Q: The target is Protein S100-A10: MPSQMEHAMETMMFTFHKFAGDKGYLTKEDLRVLTEKEFPGFLENQKDPLAVDKIMKDLDQCRDGKVGFQSFFSLIAGLTIACNDCFVVHMKQKGKK

The starting binder is a nanobody, numbered sequentially along its chain: QVQLVESGGGLVQAGGSLRLSCAASGITSITVEEGWYRQAPGKERELVAGIISIWSSTYYADSVKGRFTISRDNAKNTVYLQMNSLKPEDTAVYYCAARSLLGREFNYWGQGTQVTVSS

This is the structural model for those sequences.
């Protein structure tokens, strides 16, 4: 049986390929759909009609219009780092009580 | 090209309120986190408040919790810091900051706005 972390890794792999399909990468439209479905609060909080364009620009390092799995993982990392900054402050404050 | 511009600083009596604004322009990367930091003369820059986009969660330094509120008006691309019940020890230059998706740290900073709280 996979551990909780291994299950999380499987979920991330499955999610990427669900939206990338057989071609194995995300186009800008694939990225839009993925972000809307998996990170709906993030896009809603941006309220920027160019939000997906900016995300694509950040992730498409090769400038070929394709976001591979490694770049997808960078998206996850960036969002998780922000969450962790908040989490650490809250944990320190709860620990003081 | 990228600019964060703070405004709303000034001189205020202890117990008073100020609202700081941080307007962003020219940012071509997606930002995932915004915050306010402050630095008093001879002291290290310290966190005041932060906000993250994915969960709309906010966090605050102990010294300002309950008195300050960070918020964002995304339609105006502006982050606010509402500062209530100001104390002389809140006197500092206040900096607005943002972190891009791929940034390891806050990588956009404003020039700062002075807040002076008189007793």
């Amino acid at each position: 049986m996979p551990s909780q972390m291994e299950h999380a890794m499987e979920t991330m792999m499955f999610t990427f390929h669900k939206f990338a399909g057989d071609k194995g990468y995300l186009t800008k439209e694939d990225l839009r759909v993925l972000t809307e479905k998996e990170f709906p609060g993030f896009l809603e909080n941006q309220k920027d009609p160019l939000a997906v364009d900016k995300i694509m620009k950040d992730l498409d390092q090769c400038r070929d219009g394709k976001v591979g799995f490694q770049s997808f993982f960078s998206l996850i990392a960036g969002l998780t780092i922000a969450c962790n900054d908040c989490f650490v402050v809250h944990m320190k404050q709860k620990g003081k009580k | 090209q990228v600019q964060l511009v703070e405004s709303g600083g000034g001189l205020v009596q202890a117990g008073g309120s100020l609202r700081l604004s941080c307007a962003a322009s020219g940012i071509t990367s997606i930002t995932v986190e915004e915050g306010w930091y402050r630095q008093a003369p001879g002291k290290e820059r310290e966190l005041v408040a932060g906000i993250i986009s994915i969960w709309s969660s906010t966090y605050y330094a102990d010294s300002v919790k309950g008195r300050f509120t960070i918020s964002r008006d995304n339609a105006k691309n502006t982050v606010y810091l509402q500062m209530n019940s100001l104390k002389p020890e809140d006197t500092a230059v206040y900096y607005c900051a943002a972190r891009s998706l791929l940034g390891r740290e806050f990588n956009y900073w404003g020039q700062g706005t002075q807040v002076t709280v008189s007793s």

A: Every effect on binding described here, like every structure, is a computed prediction and not a laboratory measurement.

Q: With the starting design as the reference, is predicted binding lower or higher after swapping the binder's serine 57 to aspartate?

A: Neither; it is essentially the same. This CDR2 serine only grazes the target's Cys86, as does the aspartate, so the new charge seems to have little to act on. The reference stays.

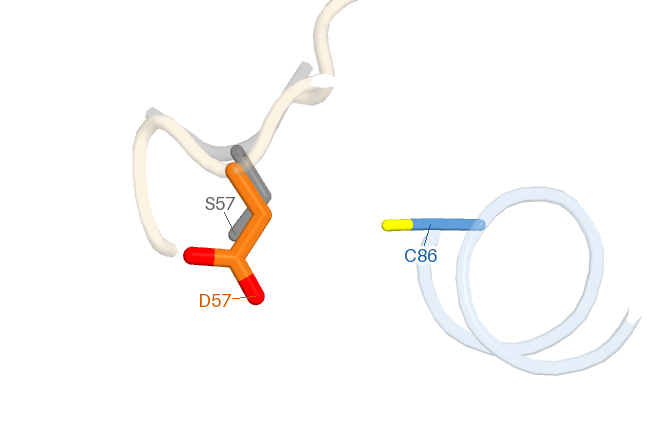
Serine 57 to aspartate near the target's Cys86, with the old side chain in gray, the new one in orange and target residues in blue. These views use one predicted model apiece and draw its polar contacts as dashes; the discussion ignores those that don't recur across predictions.

Q: Will isoleucine 54 to aspartate, together with leucine 101 to glutamine, let the binder engage more strongly?

A: No, far less strongly, by prediction, and the variant has no reliable placement on the target. In the reference, Ile54 of CDR2 rests against the target's Phe39 and Leu79, while Leu101 of CDR3 meets its Leu59, Leu75, Gly78 and Leu79. Polar groups probably suit these greasy surfaces poorly, though neither swap can be blamed alone.

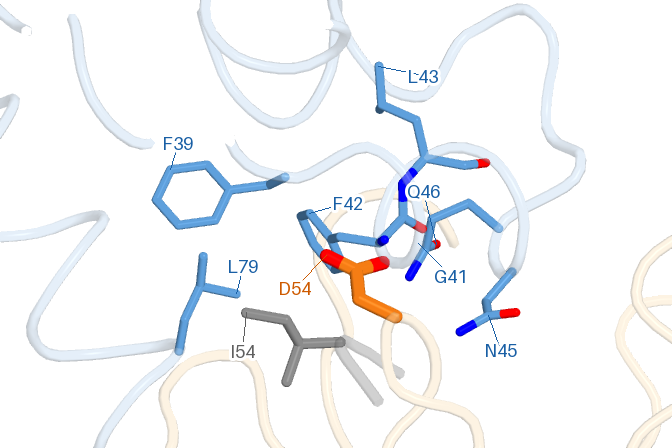
Isoleucine 54 to aspartate, laid onto the earlier design's pose, near the target's Phe39, Phe42 and Leu79.

Q: Which better describes the variant with serine 29 to valine and arginine 99 to asparagine: a stronger binder than the reference, or a weaker one?

A: A much weaker one, as modelled. In CDR1, valine cannot make serine's hydrogen bond to the target's Asp58, and the binder's Ile30 loses its backbone bond there too. In CDR3, arginine bonds to the backbone of the target's Gly78 and lies against Ile81, whereas the shorter asparagine only brushes Ile81. Either swap could be responsible.

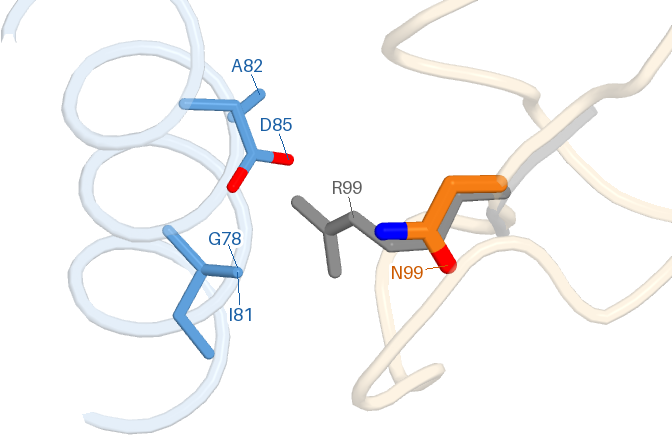
Arginine 99 to asparagine near the target's Gly78, Ile81, Ala82 and Asp85.

Q: Do you estimate that threonine 58 to isoleucine with tyrosine 59 to isoleucine improves, impairs or maintains binding?

A: It likely impairs it, and by a large predicted margin. Position 58 in CDR2 loses its backbone hydrogen bond to the target's His90. Ile59 still touches the target's Cys86 and Val89, but may cover them less well than a flat ring does.

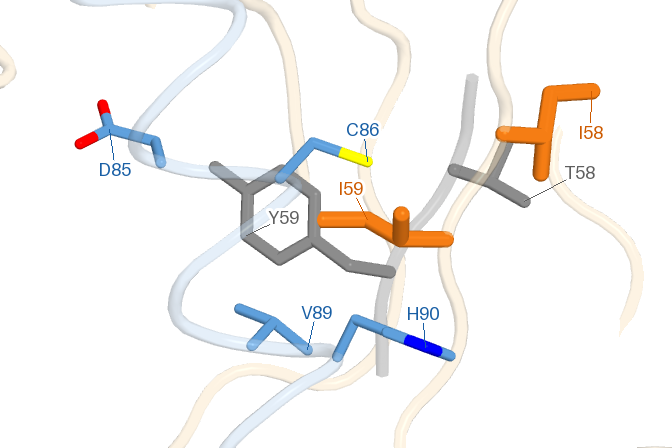
Tyrosine 59 to isoleucine and threonine 58 to isoleucine near the target's Cys86, Val89 and His90.

Q: Should glutamate 33 to lysine be considered a downgrade from the reference?

A: Yes, a large predicted downgrade. This CDR1 glutamate sits against the target's Ala82 and the like-charged Asp85, and lysine turns that apparent repulsion into a salt bridge. However, the binder's Ile27 and Thr31 lose their backbone bonds to the target's Lys54 and Gln46. The local gain may come at the cost of how the whole loop sits.

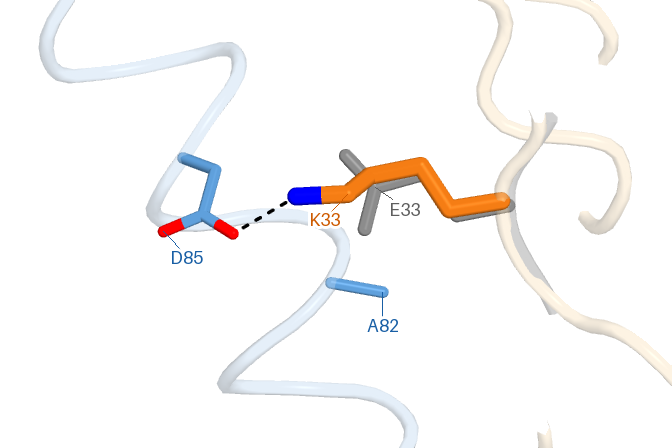
Glutamate 33 to lysine near the target's Ala82 and Asp85.

Q: Does threonine 31 to isoleucine, paired with isoleucine 54 to leucine, leave binding intact?

A: Yes, and it is predicted to improve it, so this variant becomes the reference. Leu54 keeps the target's Phe39 and trades Leu79 for Phe42 and Cys83. In CDR1, Ile31 only skims the target's Gln46, where threonine makes a backbone bond. Leucine's shape may suit the hydrophobic patch better, but the credit belongs to the pair.

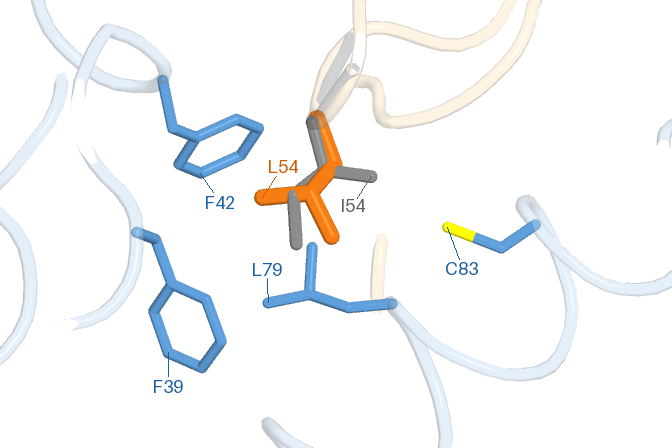
Isoleucine 54 to leucine among the target's Phe39, Phe42, Leu79 and Cys83.

Q: Is computed binding lower or higher after serine 53 to threonine?

A: Neither; it is about level, and the reference stays. In CDR2, serine touches the target's Phe42 and makes a backbone bond to Asn45. Threonine bonds to Gln46 instead, apparently an even exchange.

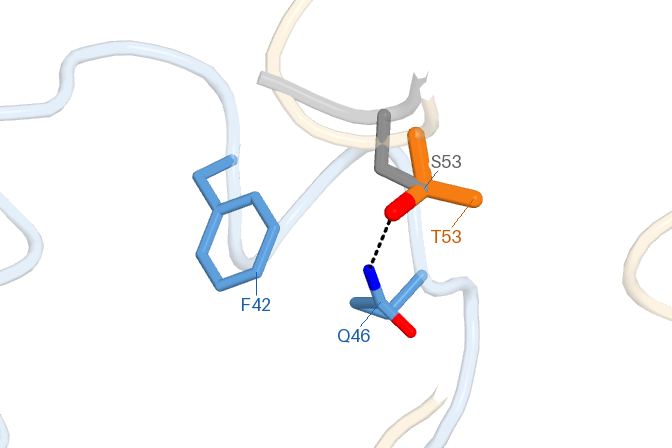
Serine 53 to threonine near the target's Phe42 and Gln46.

Q: Will arginine 99 to tryptophan let the binder engage more strongly?

A: No, the prediction is far weaker engagement. Arginine touches the target's Ile81 and Ala82 only lightly in this reference, and tryptophan settles against Ile81, so the contacts do not explain the drop. Losing a positive charge near the target's Asp85 might matter, which would also fit the asparagine variant.

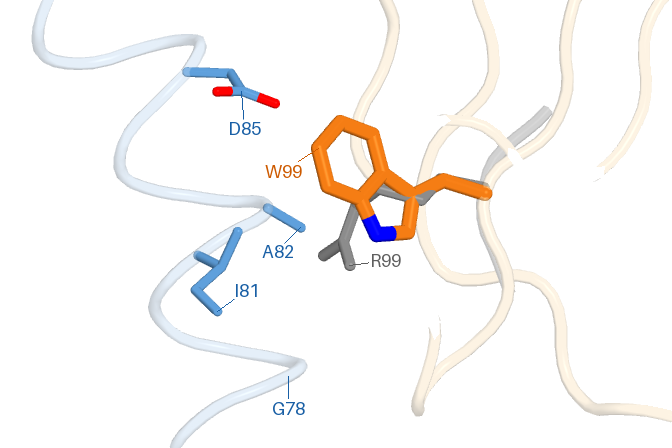
Arginine 99 to tryptophan near the target's Gly78, Ile81, Ala82 and Asp85.

Q: Is the isoleucine 31 to phenylalanine variant a stronger binder than the reference, or a weaker one?

A: Neither; it is expected to bind equivalently and is not kept. Both side chains hardly reach the target's Gln46, so the ring finds little to cover. Nearby contacts shift, including the loss of the bond from the binder's Thr28 to the target's Lys57, without a net effect.

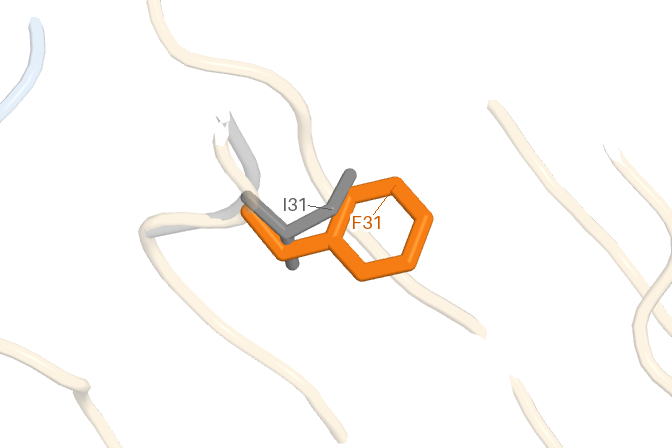
Isoleucine 31 to phenylalanine, with no target residue close enough to be drawn.

Q: What is your estimate for threonine 58 to tryptophan: does it improve, impair or maintain binding?

A: It likely maintains it, according to the prediction, and the reference is unchanged. The hydrogen bond to the target's His90 comes from the binder's backbone and survives, which probably explains why so much extra bulk is tolerated.

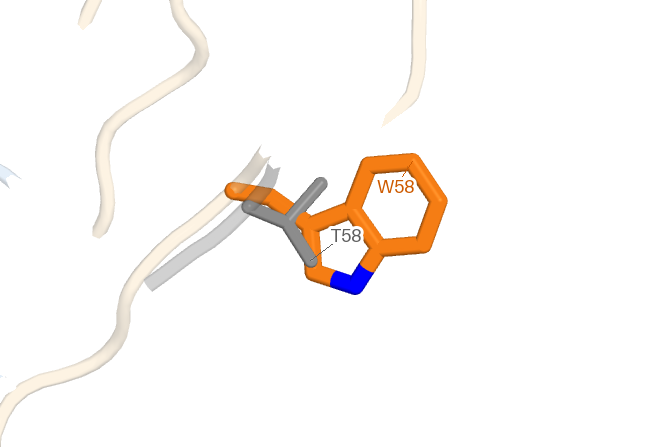
Threonine 58 to tryptophan, with no target residue near enough to be shown.

Q: Would serine 53 to methionine count as a downgrade?

A: No, it is a predicted upgrade and becomes the reference. Methionine keeps the backbone bond to the target's Asn45 and the contact with Phe42, while also lying along Asn45 and Gln46. The binder's Ile30 gains contact with the target's Lys54 too. A long, flexible side chain seems to cover surface that serine and threonine cannot.

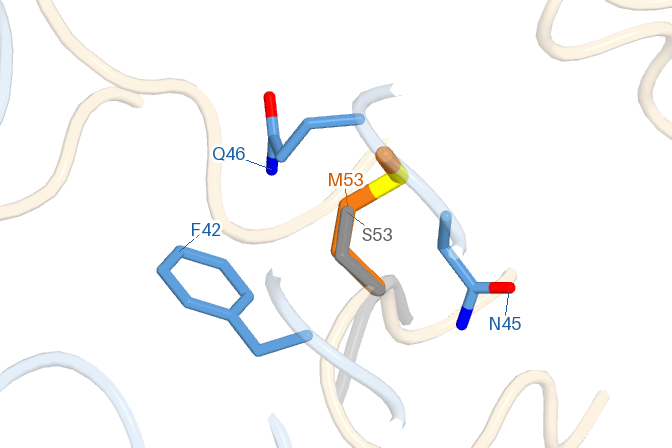
Serine 53 to methionine near the target's Phe42, Asn45 and Gln46.

Q: Does threonine 28 to valine with valine 32 to leucine leave binding intact?

A: No, it impairs predicted binding. Both swaps are in CDR1. Val28 lacks the hydroxyl that bonds to the target's Lys57. Leu32 keeps the target's Phe42 but moves from Ala82 to Gly78 and Leu79, while the binder's Ile30 loses contact with Phe42 and Lys54. The lost bond, crowding or both could be responsible.

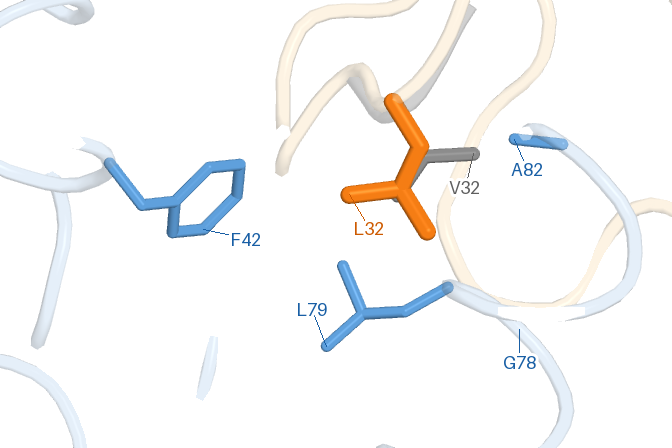
Valine 32 to leucine among the target's Phe42, Gly78, Leu79 and Ala82.

Q: Is binding lower or higher after glutamate 33 to phenylalanine?

A: Much lower in the prediction, which finds no dependable pose. Glutamate lies against the target's Ala82 and Asp85, where a rigid ring may not fit. As with lysine, removing the like charge brings no benefit, suggesting that glutamate has a role its contacts do not reveal.

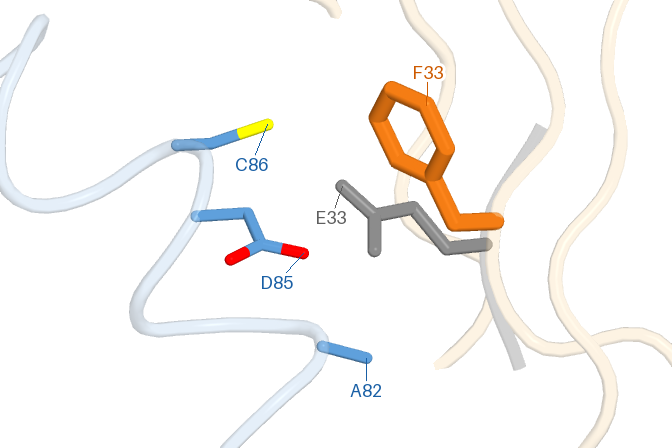
Glutamate 33 to phenylalanine near the target's Ala82, Asp85 and Cys86.

Q: Will tyrosine 59 to leucine let the binder engage more strongly?

A: No, it is modelled as engaging far less strongly. Leucine touches the target's Asp85, Cys86 and Val89 just as tyrosine does, but the binder's Thr58 loses its bond to the target's His90, and framework Arg72 loses its bond to the target's Asn45. The ring may help seat the binder, consistent with the earlier isoleucine variant.

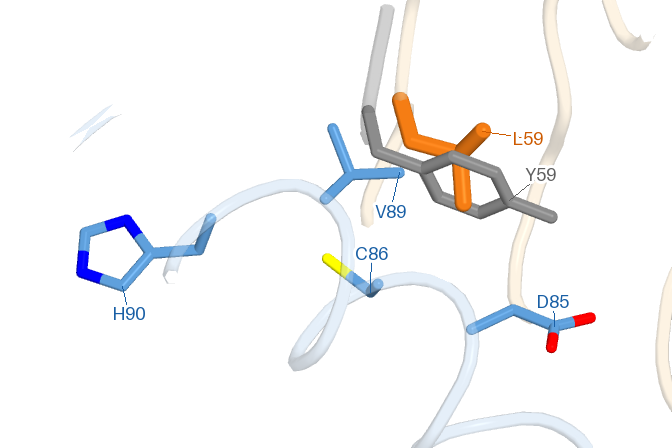
Tyrosine 59 to leucine near the target's Asp85, Cys86, Val89 and His90.

Q: Which better describes isoleucine 30 to leucine with tryptophan 55 to glycine: a stronger binder or a weaker one?

A: A weaker one, as computed. Leu30 keeps the target's Phe42, Gln46, Ala51 and Ile55 but loses Lys54. In CDR2, glycine gives up tryptophan's contact with the target's Cys83, and the binder's Met53 loses its backbone bond to the target's Asn45. Glycine may loosen the loop, though its share of the loss is unknown.

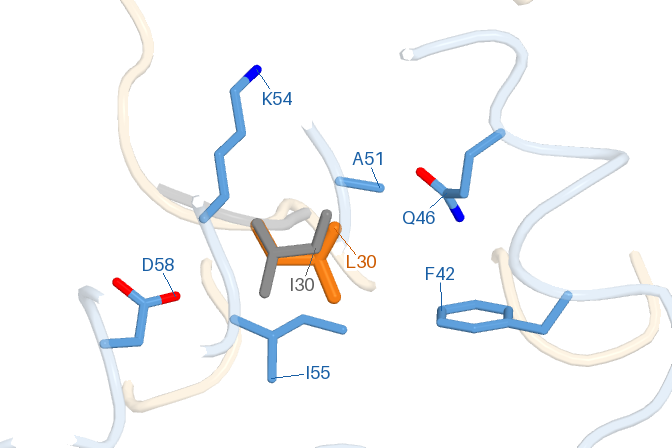
Isoleucine 30 to leucine among the target's Phe42, Gln46, Ala51, Lys54 and Ile55.

Q: Would you estimate that valine 32 to alanine with leucine 101 to asparagine improves, impairs or maintains binding?

A: It likely impairs it, going by the prediction. Alanine hardly reaches the target's Phe42 and Ala82, both of which valine covers. Asn101 bonds to the backbone of the target's Leu75 and Leu79, but gives up leucine's packing against Leu59 and Leu75. The new bonds apparently do not repay the combined loss of hydrophobic contact.

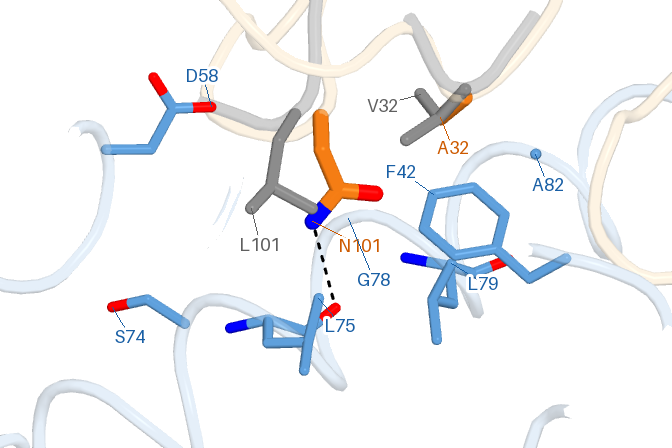
Leucine 101 to asparagine and valine 32 to alanine near the target's Phe42, Leu75, Gly78, Leu79 and Ala82.

Q: Should valine 32 to leucine on its own be considered a downgrade?

A: Yes, a predicted downgrade. Leucine again trades the target's Ala82 for Gly78 and Leu79, and the binder's Ile30 again loses the target's Phe42 and Lys54. This swap is enough to do harm without the one at position 28, probably because the longer side chain displaces its neighbors.

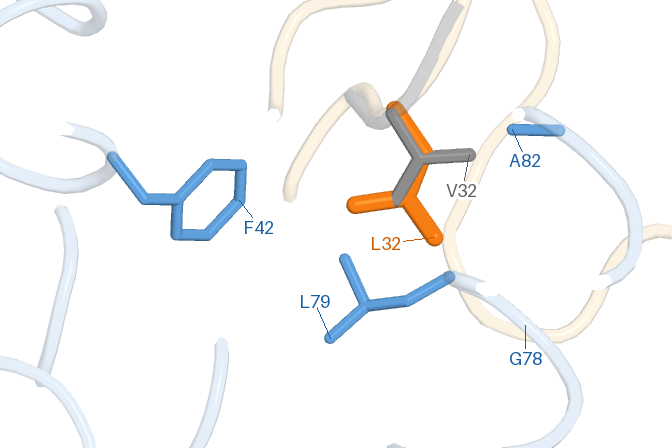
Valine 32 to leucine as a single swap, near the target's Phe42, Gly78, Leu79 and Ala82.

Q: Does serine 57 to proline with leucine 101 to phenylalanine leave binding intact?

A: No, it sharply impairs computed binding. Pro57 loses serine's light touch on the target's Cys86, and the binder's Ser56 loses its bond to the target's Asn45. Phe101 keeps leucine's partners and adds the target's Asp58, but the binder's Ile30 loses its backbone bond there. Proline may strain CDR2, or the ring may crowd its site.

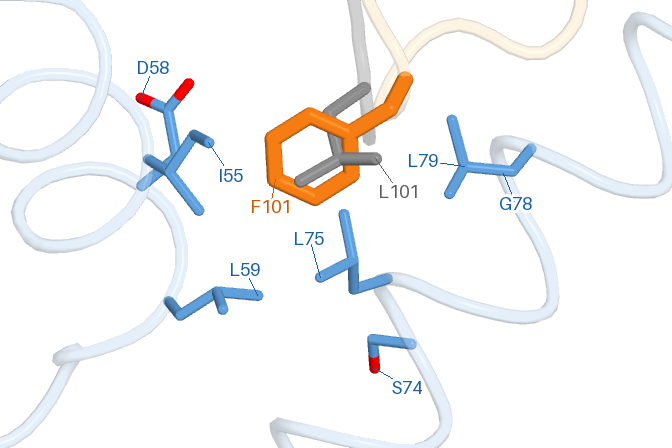
Leucine 101 to phenylalanine among the target's Asp58, Leu59, Leu75 and Gly78.

Q: Which design is best overall?

A: The one carrying threonine 31 to isoleucine, isoleucine 54 to leucine and serine 53 to methionine. It is predicted to bind better than the start, with a confidently modelled interface.

Its sequence is: QVQLVESGGGLVQAGGSLRLSCAASGITSIIVEEGWYRQAPGKERELVAGIIMLWSSTYYADSVKGRFTISRDNAKNTVYLQMNSLKPEDTAVYYCAARSLLGREFNYWGQGTQVTVSS

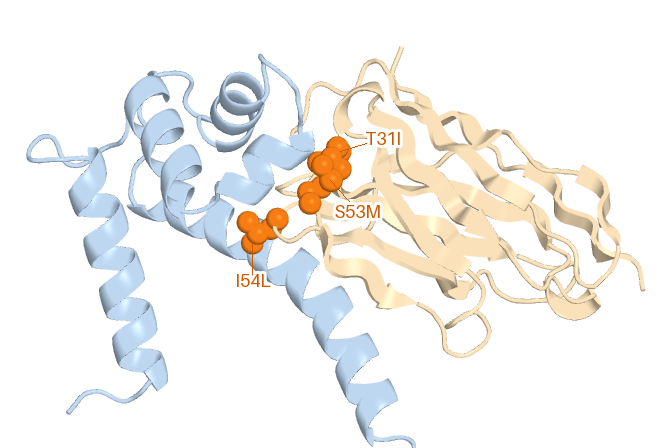
The whole final complex, with the target in pale blue, the binder in pale orange and side chains that differ from the start as orange spheres.

Q: What does this target want from a binder?

A: The predictions favor well-fitted hydrophobic side chains against its helices. On the binder, that means Ile30 and a compact Val32 by the target's Phe42, a flexible Met53 along Phe42, Asn45 and Gln46, Leu54 and Trp55 by Cys83, and Leu101 against Leu59 and Leu75. The evidence for positions 30, 54, 55 and 101 comes only from paired swaps.

They also favor keeping the binder's aromatic Tyr59, acidic Glu33 and basic Arg99, whose replacements all fare badly even when local contacts look as good. Polar contacts surround this core: the binder's Thr28 and Ser29 bond to the target's Lys57 and Asp58, and its framework reaches the target's Asn45, Gln93 and Lys96.

The binder's positions 31, 57 and 58 each tolerate a substitution, though the paired variants with Pro57 or Ile58 do poorly. The predictions argue against polar groups on the hydrophobic patches, extra length at position 32, and gaining one attractive contact at the expense of the backbone hydrogen bonds around it.